Minibinder edits against a pyridoxamine 5'-phosphate oxidase domain protein

An isoleucine on a β-strand offers its branched, nonpolar side chain to the binder, in a site made of strands, loops and helices. It belongs to the target, a pyridoxamine 5'-phosphate oxidase N-terminal domain-containing protein from Actinomycetota.

Target sequence: MFAPETTAFVEAGPALIVGTVGADGAPHATRGWGLTVLDRGTGEIRLLLDADDDQARANLVETGAIAITATDVPTLRSMQMKGTCTEVAPATDLDMERSARYRDAFFTDIEAIERTPRELPERLAPTALSACTVRVGELFDQTPGPAAGTPMQRAGPH

Starting minibinder, 64 residues: MSLEEFRKKVKEEGLSKSEIARYLKKLEILSFVNEELAKELKKSPEFLDFIFSPESFNEPSFLS

Folding the sequences together gives this model.
């Protein structure tokens, strides 16, 4: 599922936008605050979300359907992950450490590109997180250009 | 750039699919520093299509 370079991309500081749906099909977007690839072969990931986004959590518990877009801030290189959330739990201390590293990288890139003091967007970051276990079933290239929306392939044999 | 400015520019200038995708990605990133934009973007048809369908970047739904 995830090549080494794809793993490095999603684990860095990309902008993470998450789509969920309720049982009625109503869509709800939220932000991701860190992503770790747990198993490159199976496509299992751990995604961190704002614990105070009750609608996102309810949707993930009800349907499990999830779409995650990762966008590199400096280049707009992008990919979309589609899959199923299998578990939602409170974030651990390790999750909070991972999110802190994610936010440092992400806000550093935002500050460099948007020329906005990082203290401004840092004040908007959540203080509590939920951890979502996701089984990614599909990867798509979403980089703006003619290849956008194409399925991604793994790197060849290791 | 605001969401309204983006829509006006798309309508008036006949932007290519790649240019539209670049603007949507820029709006996505700006939403992390602009709460009002974040609220508007999360409800917009363009952004919701982007989240759930990678093909939408080739043919954004609000242009049809």
């Amino acid at each position: 599922m995830f090549a080494p370079e794809t793993t490095a991309f999603v684990e860095a500081g990309p902008a993470l936008i998450v789509g969920t749906v309720g049982a009625d099909g109503a869509p709800h977007a939220t932000r991701g605050w860190g992503l770790t690839v747990l198993d490159r072969g199976t496509g299992e990931i751990r995604l961190l979300l704002d614990a105070d986004d009750d609608q996102a959590r309810a949707n993930l518990v009800e349907t499990g359907a999830i779409a995650i877009t990762a966008t590199d801030v400096p280049t707009l290189r992008s990919m979309q992950m589609k899959g199923t959330c299998t578990e939602v739990a409170p974030a651990t201390d390790l999750d909070m450490e991972r999110s802190a590293r994610y936010r440092d990288a992400f806000f550093t890139d935002i500050e460099a590109i948007e020329r906005t003091p990082r203290e401004l967007p840092e004040r908007l970051a959540p203080t509590a997180l939920s951890a979502c276990t996701v089984r990614v079933g599909e990867l798509f290239d979403q980089t703006p250009g003619p290849a956008a929306g194409t399925p991604m392939q793994r790197a060849g044999p290791h | 750039m605001s969401l309204e400015e983006f829509r006006k520019k798309v309508k008036e200038e006949g932007l290519s699919k790649s240019e539209i995708a670049r603007y949507l990605k820029k709006l996505e990133i700006l939403s992390f520093v602009n709460e009002e934009l974040a609220k508007e973007l999360k409800k917009s048809p363009e952004f919701l299509d982007f989240i759930f369908s990678p093909e939408s970047f080739n043919e954004p739904s609000f242009l049809s």

All structures and binding outcomes here are computational estimates, and none has been measured.

That isoleucine is target I17, met at the start by binder E28, F32, F47 and I51. The binder's second helix runs from target P144, past T71 and L76, to R31 and F106. Its fourth helix lies near target P27, A29 and Q80, and its tail loop reaches target F140 and G149. Each step edits the running best and is compared with it.

Step 1. K25Y and E28F, both in the second helix, are predicted to improve binding greatly. Binder K25 hydrogen-bonds to target T71 and Q142; the tyrosine spreads over target I17, T69, T71, L76, S78 and P144 and bonds to the Q142 backbone. At binder position 28, phenylalanine keeps target I17 and adds A15, L16 and R31. Replacing charges with rings plausibly suits this largely uncharged surface, though neither edit can be credited alone. Both carry forward.

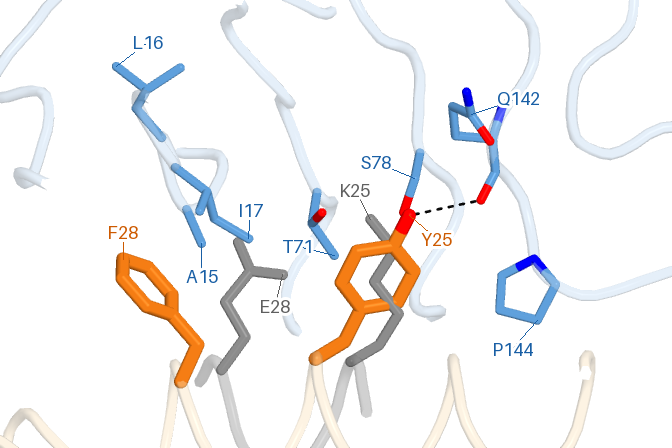
K25Y and E28F, with old side chains in gray, new ones in orange, and target residues including I17, T71, Q142 and P144 in blue. The close-ups each come from a single predicted structure, whose polar contacts are dashed; the description keeps to bonds found in a majority of the models.

Step 2. With F47V and S56V, the design comes out far behind in the prediction. Binder F47, in the fourth helix, rests against target I17 and A29, and valine holds neither. Tail residue S56 only grazes target A148 and G149, and its replacement has no steady contact. The missing ring seems the likelier cause, but the edits are not separated. Both are dropped.

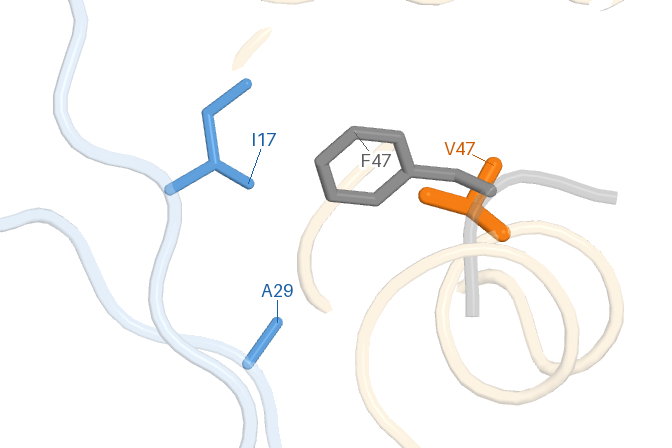
F47V beside target I17 and A29.

Step 3. K42F, in the third helix, is predicted to be helpful. The lysine forms a salt bridge with target D53, whereas the phenylalanine lies against target A29 and R31. Covering a methyl group and part of an arginine side chain may be worth more than an ion pair that competes with water. F42 joins the running best.

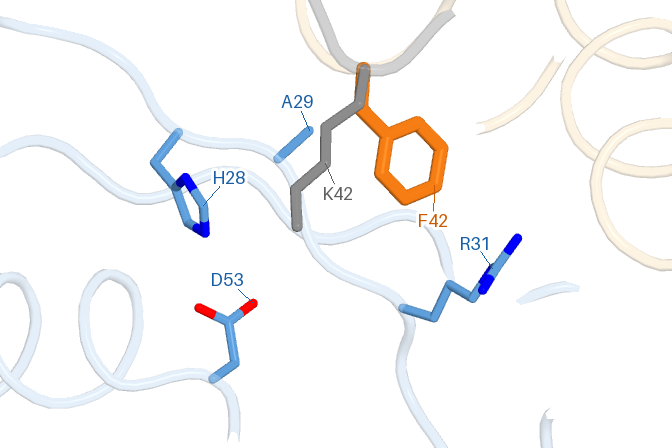
K42F with target H28, A29, R31 and D53.

Step 4. The R22K variant is predicted to bind worse. At this second-helix position, arginine and lysine both touch target L76 and P144 and carry the same charge, so the contacts do not explain the difference. The binder keeps R22.

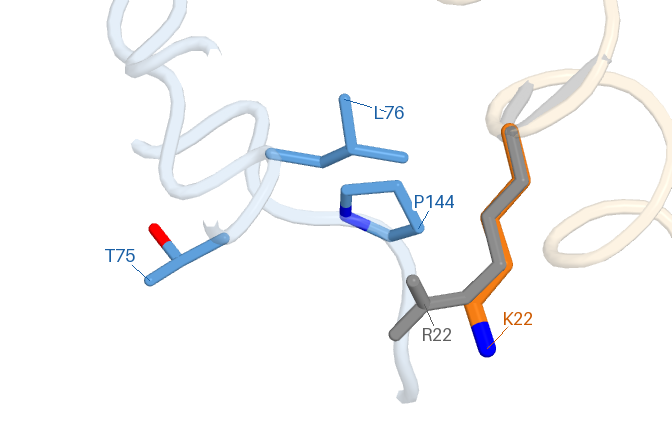
R22K near target T75, L76 and P144.

Step 5. A21Q, R22D, F32M and E55R together make the design much less likely to bind, by the model. Binder Q21 only skims target P144, where alanine sits snugly, and binder D22 loses that proline. Binder M32 keeps target R31, W33 and F106 but trades I110 and L124 for A15 and I17. In the tail, R55 loosens the contact with target A148 and G149. Any of these losses could contribute, and all four edits are discarded.

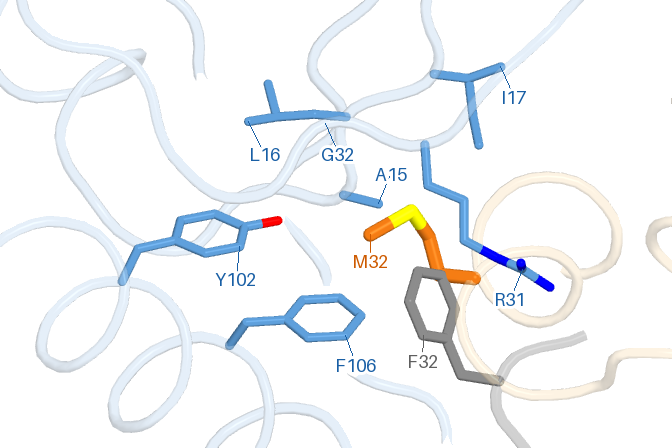
F32M among target A15, I17, R31 and F106.

Step 6. A21F with L48S is predicted to impair binding. The ring at binder position 21 adds target S78 to P144, but binder Y25 loses target I17, T69 and S78, which suggests that the two rings compete for room. Binder S48 still meets target P27, with less nonpolar surface than leucine offers. Either edit may be responsible, and neither is kept.

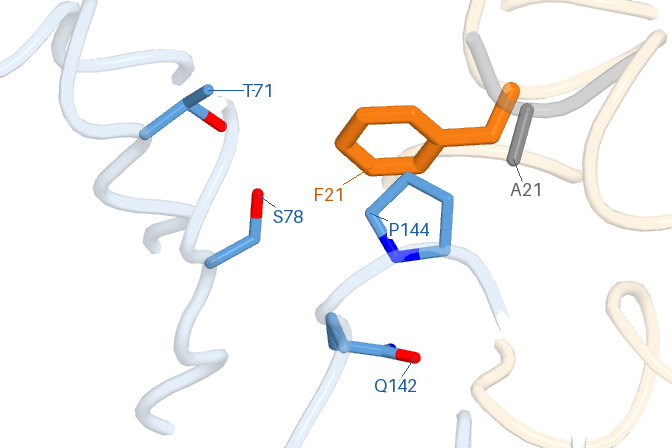
A21F with target T71, S78, Q142 and P144.

Step 7. S53D, at the start of the binder's tail, is predicted to be harmful. The serine brushes target K82, while the aspartate makes no steady contact despite its complementary charge. So small a change in contacts leaves the outcome unexplained. Serine stays.

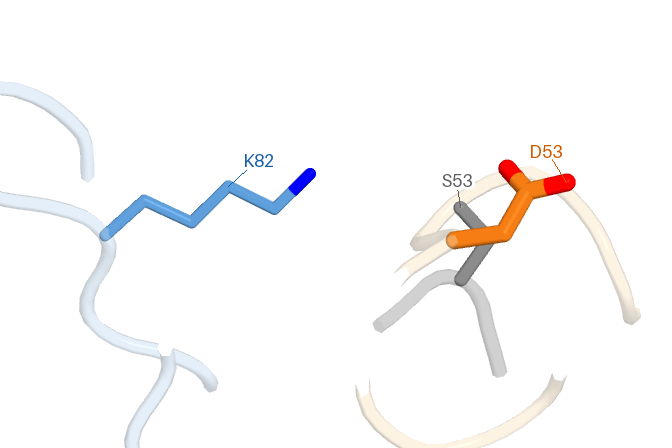
S53D beside target K82.

Step 8. S18A is predicted to be harmless, finishing about level with the running best. Alanine at this second-helix position still touches target P144 but lacks the serine's hydrogen bond to the backbone of target G145. That bond appears to add little. The edit is not adopted.

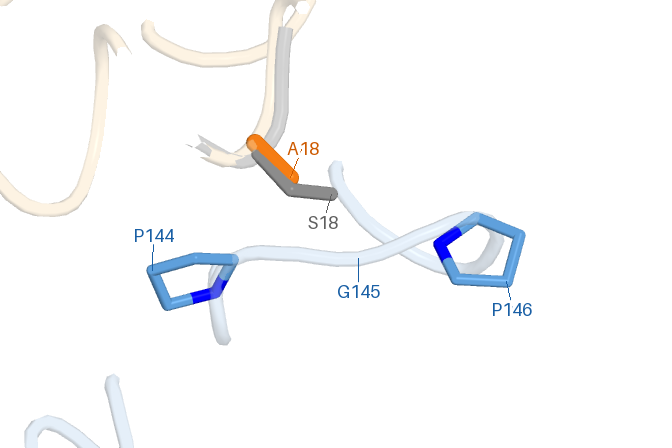
S18A next to target P144, G145 and P146.

Step 9. The combination of S18E, I20K, E55S and L63F comes out ahead in the prediction. Binder E18 lies along target P144 and G145, without the serine's hydrogen bond, and binder S55 gives up target A148 and G149. Binder positions 20 and 63 have no steady target contact before or after. The contacts offer no clear reason for the gain, and all four edits carry forward as a group.

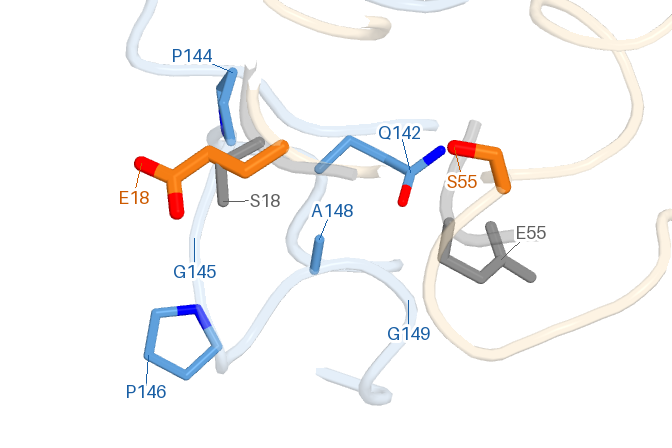
S18E and E55S with target P144, G145, A148 and G149.

Step 10. E18D, I29F and L48E leave the design less likely to bind, by the model. Binder D18 gains a hydrogen bond to the target G145 backbone, and binder F29 adds target A15, T71 and L76 to V73 and I110. However, binder K26 loses target L76, and binder E48 puts a charge against target P27. Crowding or that charge may outweigh the added contacts. The running best is unchanged.

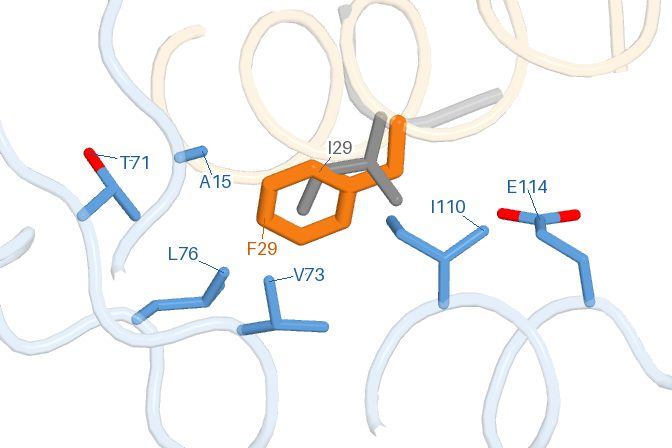
I29F among target A15, T71, V73, L76 and I110.

Step 11. A design carrying Y25F, F28A and K43Q is predicted to bind better. Without the hydroxyl, binder F25 loses the bond to the target Q142 backbone, yet sits against target T69, T71, S78, Q142 and P144. Binder A28 retains only target I17, and binder position 43 stays out of contact. Meanwhile binder F32 reaches target I17 and binder K26 forms a salt bridge with target E114, perhaps because the helix settles differently. No edit is isolated, but in this combination neither the hydroxyl nor the ring at 28 is needed. All three are kept.

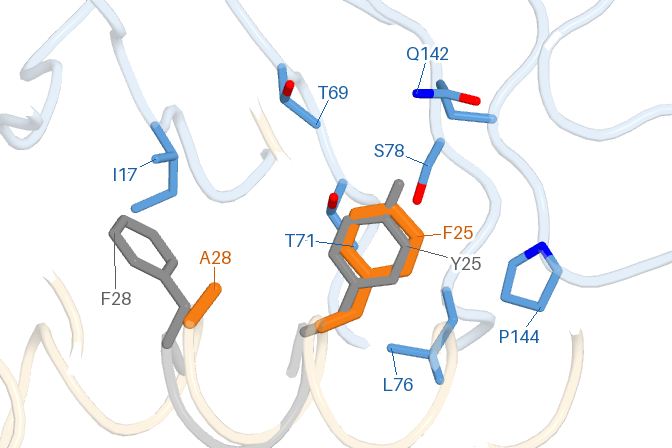
Y25F and F28A with target I17, T69, T71, S78, Q142 and P144.

Step 12. A28G comes out about even in the prediction. The alanine's methyl group touches target I17, which glycine hardly reaches. Side-chain contact from this position seems to matter little, and the running best retains alanine.

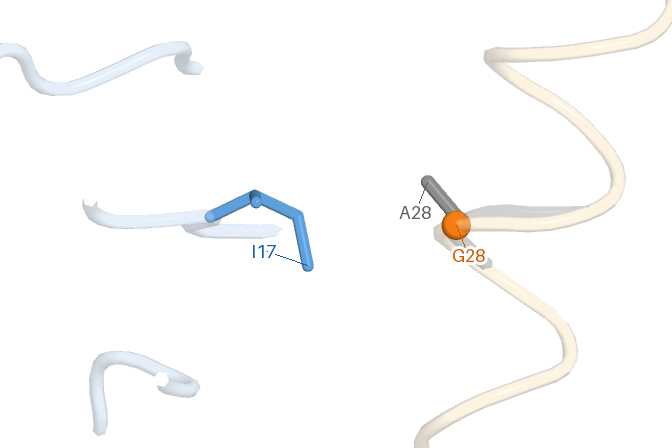
A28G beside target I17.

Step 13. R22T and I51K are predicted to impair binding severely. Binder I51, in the fourth helix, covers target I17 and A29 while its backbone hydrogen-bonds to target Q80; lysine keeps only a glancing contact with Q80. Binder T22 loses target P144, and the whole binder shifts on the target. A charge in a nonpolar spot is a plausible cause, though R22T may share the blame. Both are dropped.

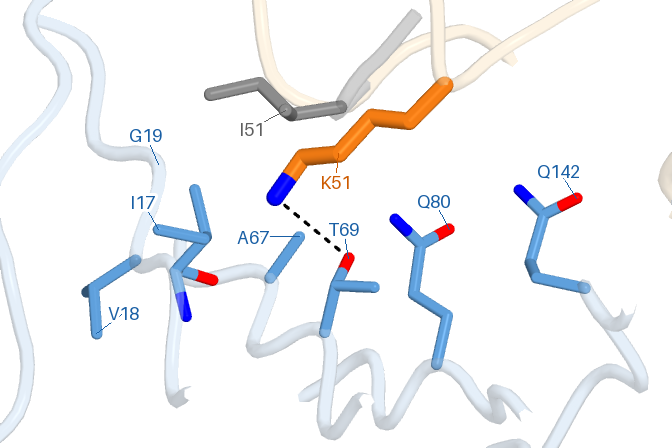
I51K with target I17, G19, T69 and Q80.

Step 14. L48K falls behind in the prediction. Lysine touches target P27 as leucine does, but its neighbours in the fourth helix loosen: binder I51 loses target A29, and binder F52 loses target T20 and its backbone hydrogen bond to target K82. Leucine on the proline ring may help seat this helix, which would also fit the results with serine and glutamate here. L48 stays.

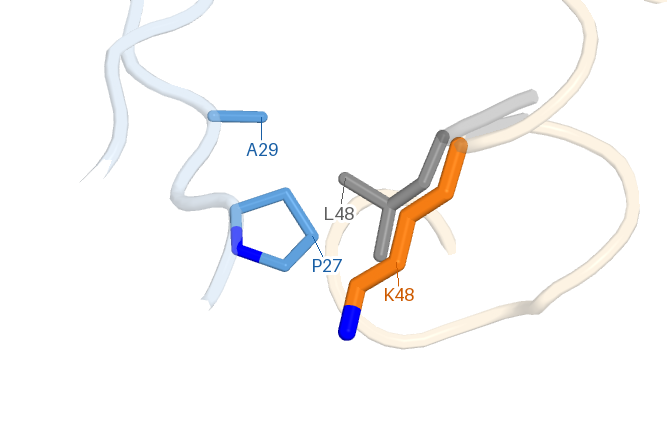
L48K near target P27 and A29.

Step 15. Pairing F42L with I51E is predicted to be harmful. Binder F42 by now spans target I17, A29, T30 and R31, and leucine falls short of R31. Binder E51 keeps target I17 and the backbone bond to Q80, and gains a hydrogen bond to target T69, but loses A29. The new bond may not repay the cost of partly burying a carboxylate, although the two edits' effects cannot be told apart. Neither carries forward.

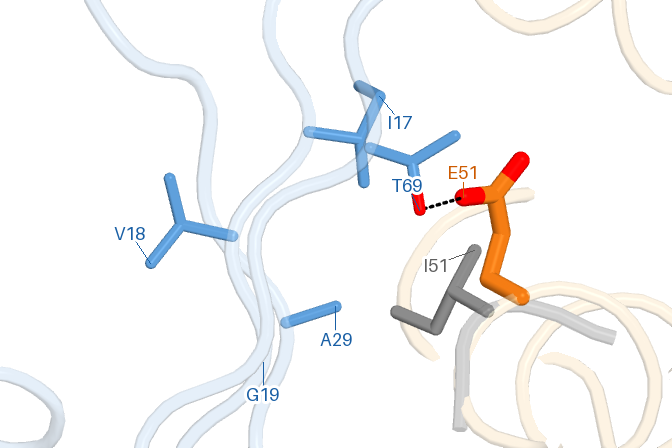
I51E among target I17, G19, A29 and T69.

Step 16. With F25L, F42Y, F50V and F62I, the design is predicted to bind worse. Binder L25 holds only target P144, giving up T69, T71, S78 and Q142. Binder Y42 keeps the phenylalanine's partners, while binder positions 50 and 62 remain in faint contact near target Q142 and V21, respectively. The lost ring at 25 is the most visible candidate, without being tested alone. The set is discarded.

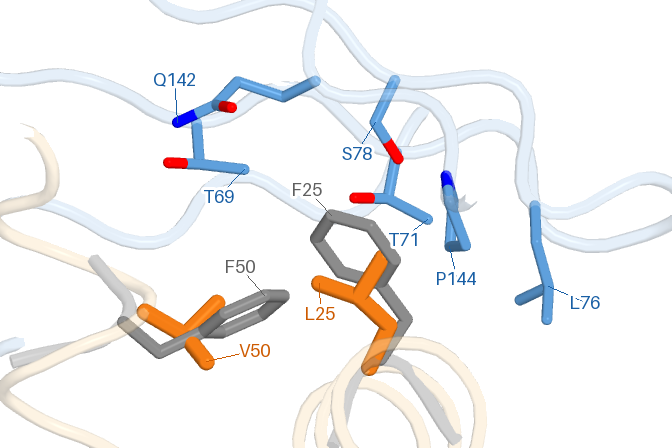
F25L and F50V with target T69, T71, S78, Q142 and P144.

Step 17. F25Q, P54V and E59L also come out behind in the prediction. Binder Q25 touches target T71 and hydrogen-bonds to S78, covering much less than the ring does. In the tail, V54 keeps target F140 but loses the proline's contact with target G149 and its backbone bond to target K82. Binder position 59 has no steady contact either way. The losses at 25 and 54 could both matter, and the running best stands.

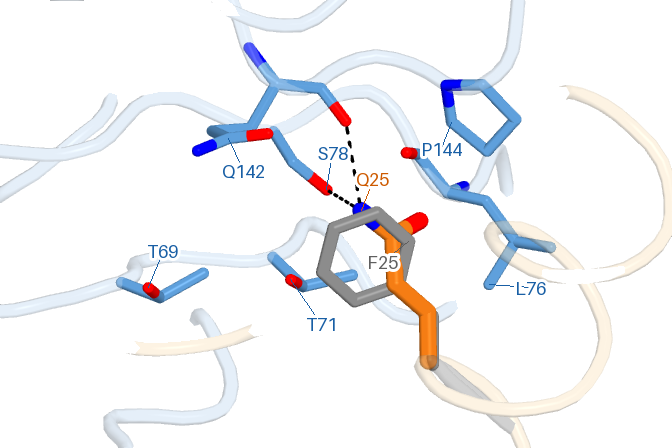
F25Q near target T69, T71, S78 and P144.

Step 18. A28L, A38V and P54L make binding far less likely, by the model. Binder L28 touches just target I17, as alanine does, and binder position 38 still only grazes target R31. Binder L54 loses target K82 and G149, as valine does there. Binder K26 and L30 also leave target E114, and binder F32 leaves target I17. A more flexible tail and a disturbed second helix may both contribute. None of the edits is kept.

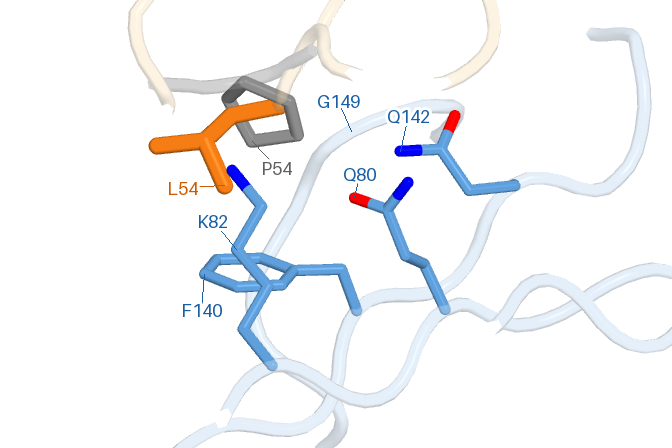
P54L with target Q80, K82, F140 and G149.

The best design overall is the one from step 11. It carries S18E, I20K, K25F, E28A, K42F, K43Q, E55S and L63F relative to the start, is predicted to bind far better, and has a confidently modelled interface.

Final sequence: MSLEEFRKKVKEEGLSKEEKARYLFKLAILSFVNEELAKELFQSPEFLDFIFSPSSFNEPSFFS

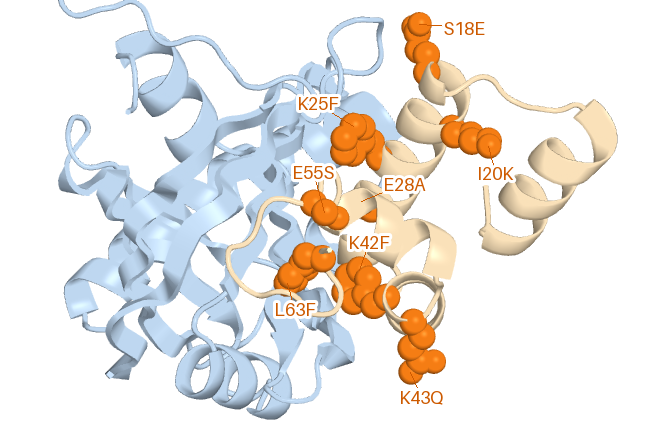
The final complex, with the target in pale blue, the binder in pale orange and side chains that differ from the start as orange spheres.

The predictions favor a binder that covers this target's strands with nonpolar side chains. Phenylalanine at binder position 42, over target I17, A29, T30 and R31, is the one gain traced to a single edit. Grouped edits also point to an aromatic ring at binder 25, between target T69, T71, S78 and P144, and to binder F47 and I51 on target I17. Binder F32 links target I17 and R31 to W33 and F106, though it is never tested alone. With these in place, binder position 28 can be as small as alanine or glycine.

Around that core, the predictions favor leucine at binder 48 against target P27, arginine at binder 22 across target L76 and P144, and serine at binder 53, each supported by a single edit. Proline at binder 54, whose backbone bonds to target K82, appears preferable on grouped evidence. The changes to avoid are charged or polar residues at binder 48, charges at 51, aspartate at 53, and smaller or polar replacements for the rings at 25, 42 and 47. Extra contacts or a new hydrogen bond do not by themselves bring better predicted binding, particularly when existing nonpolar contacts are lost along the way.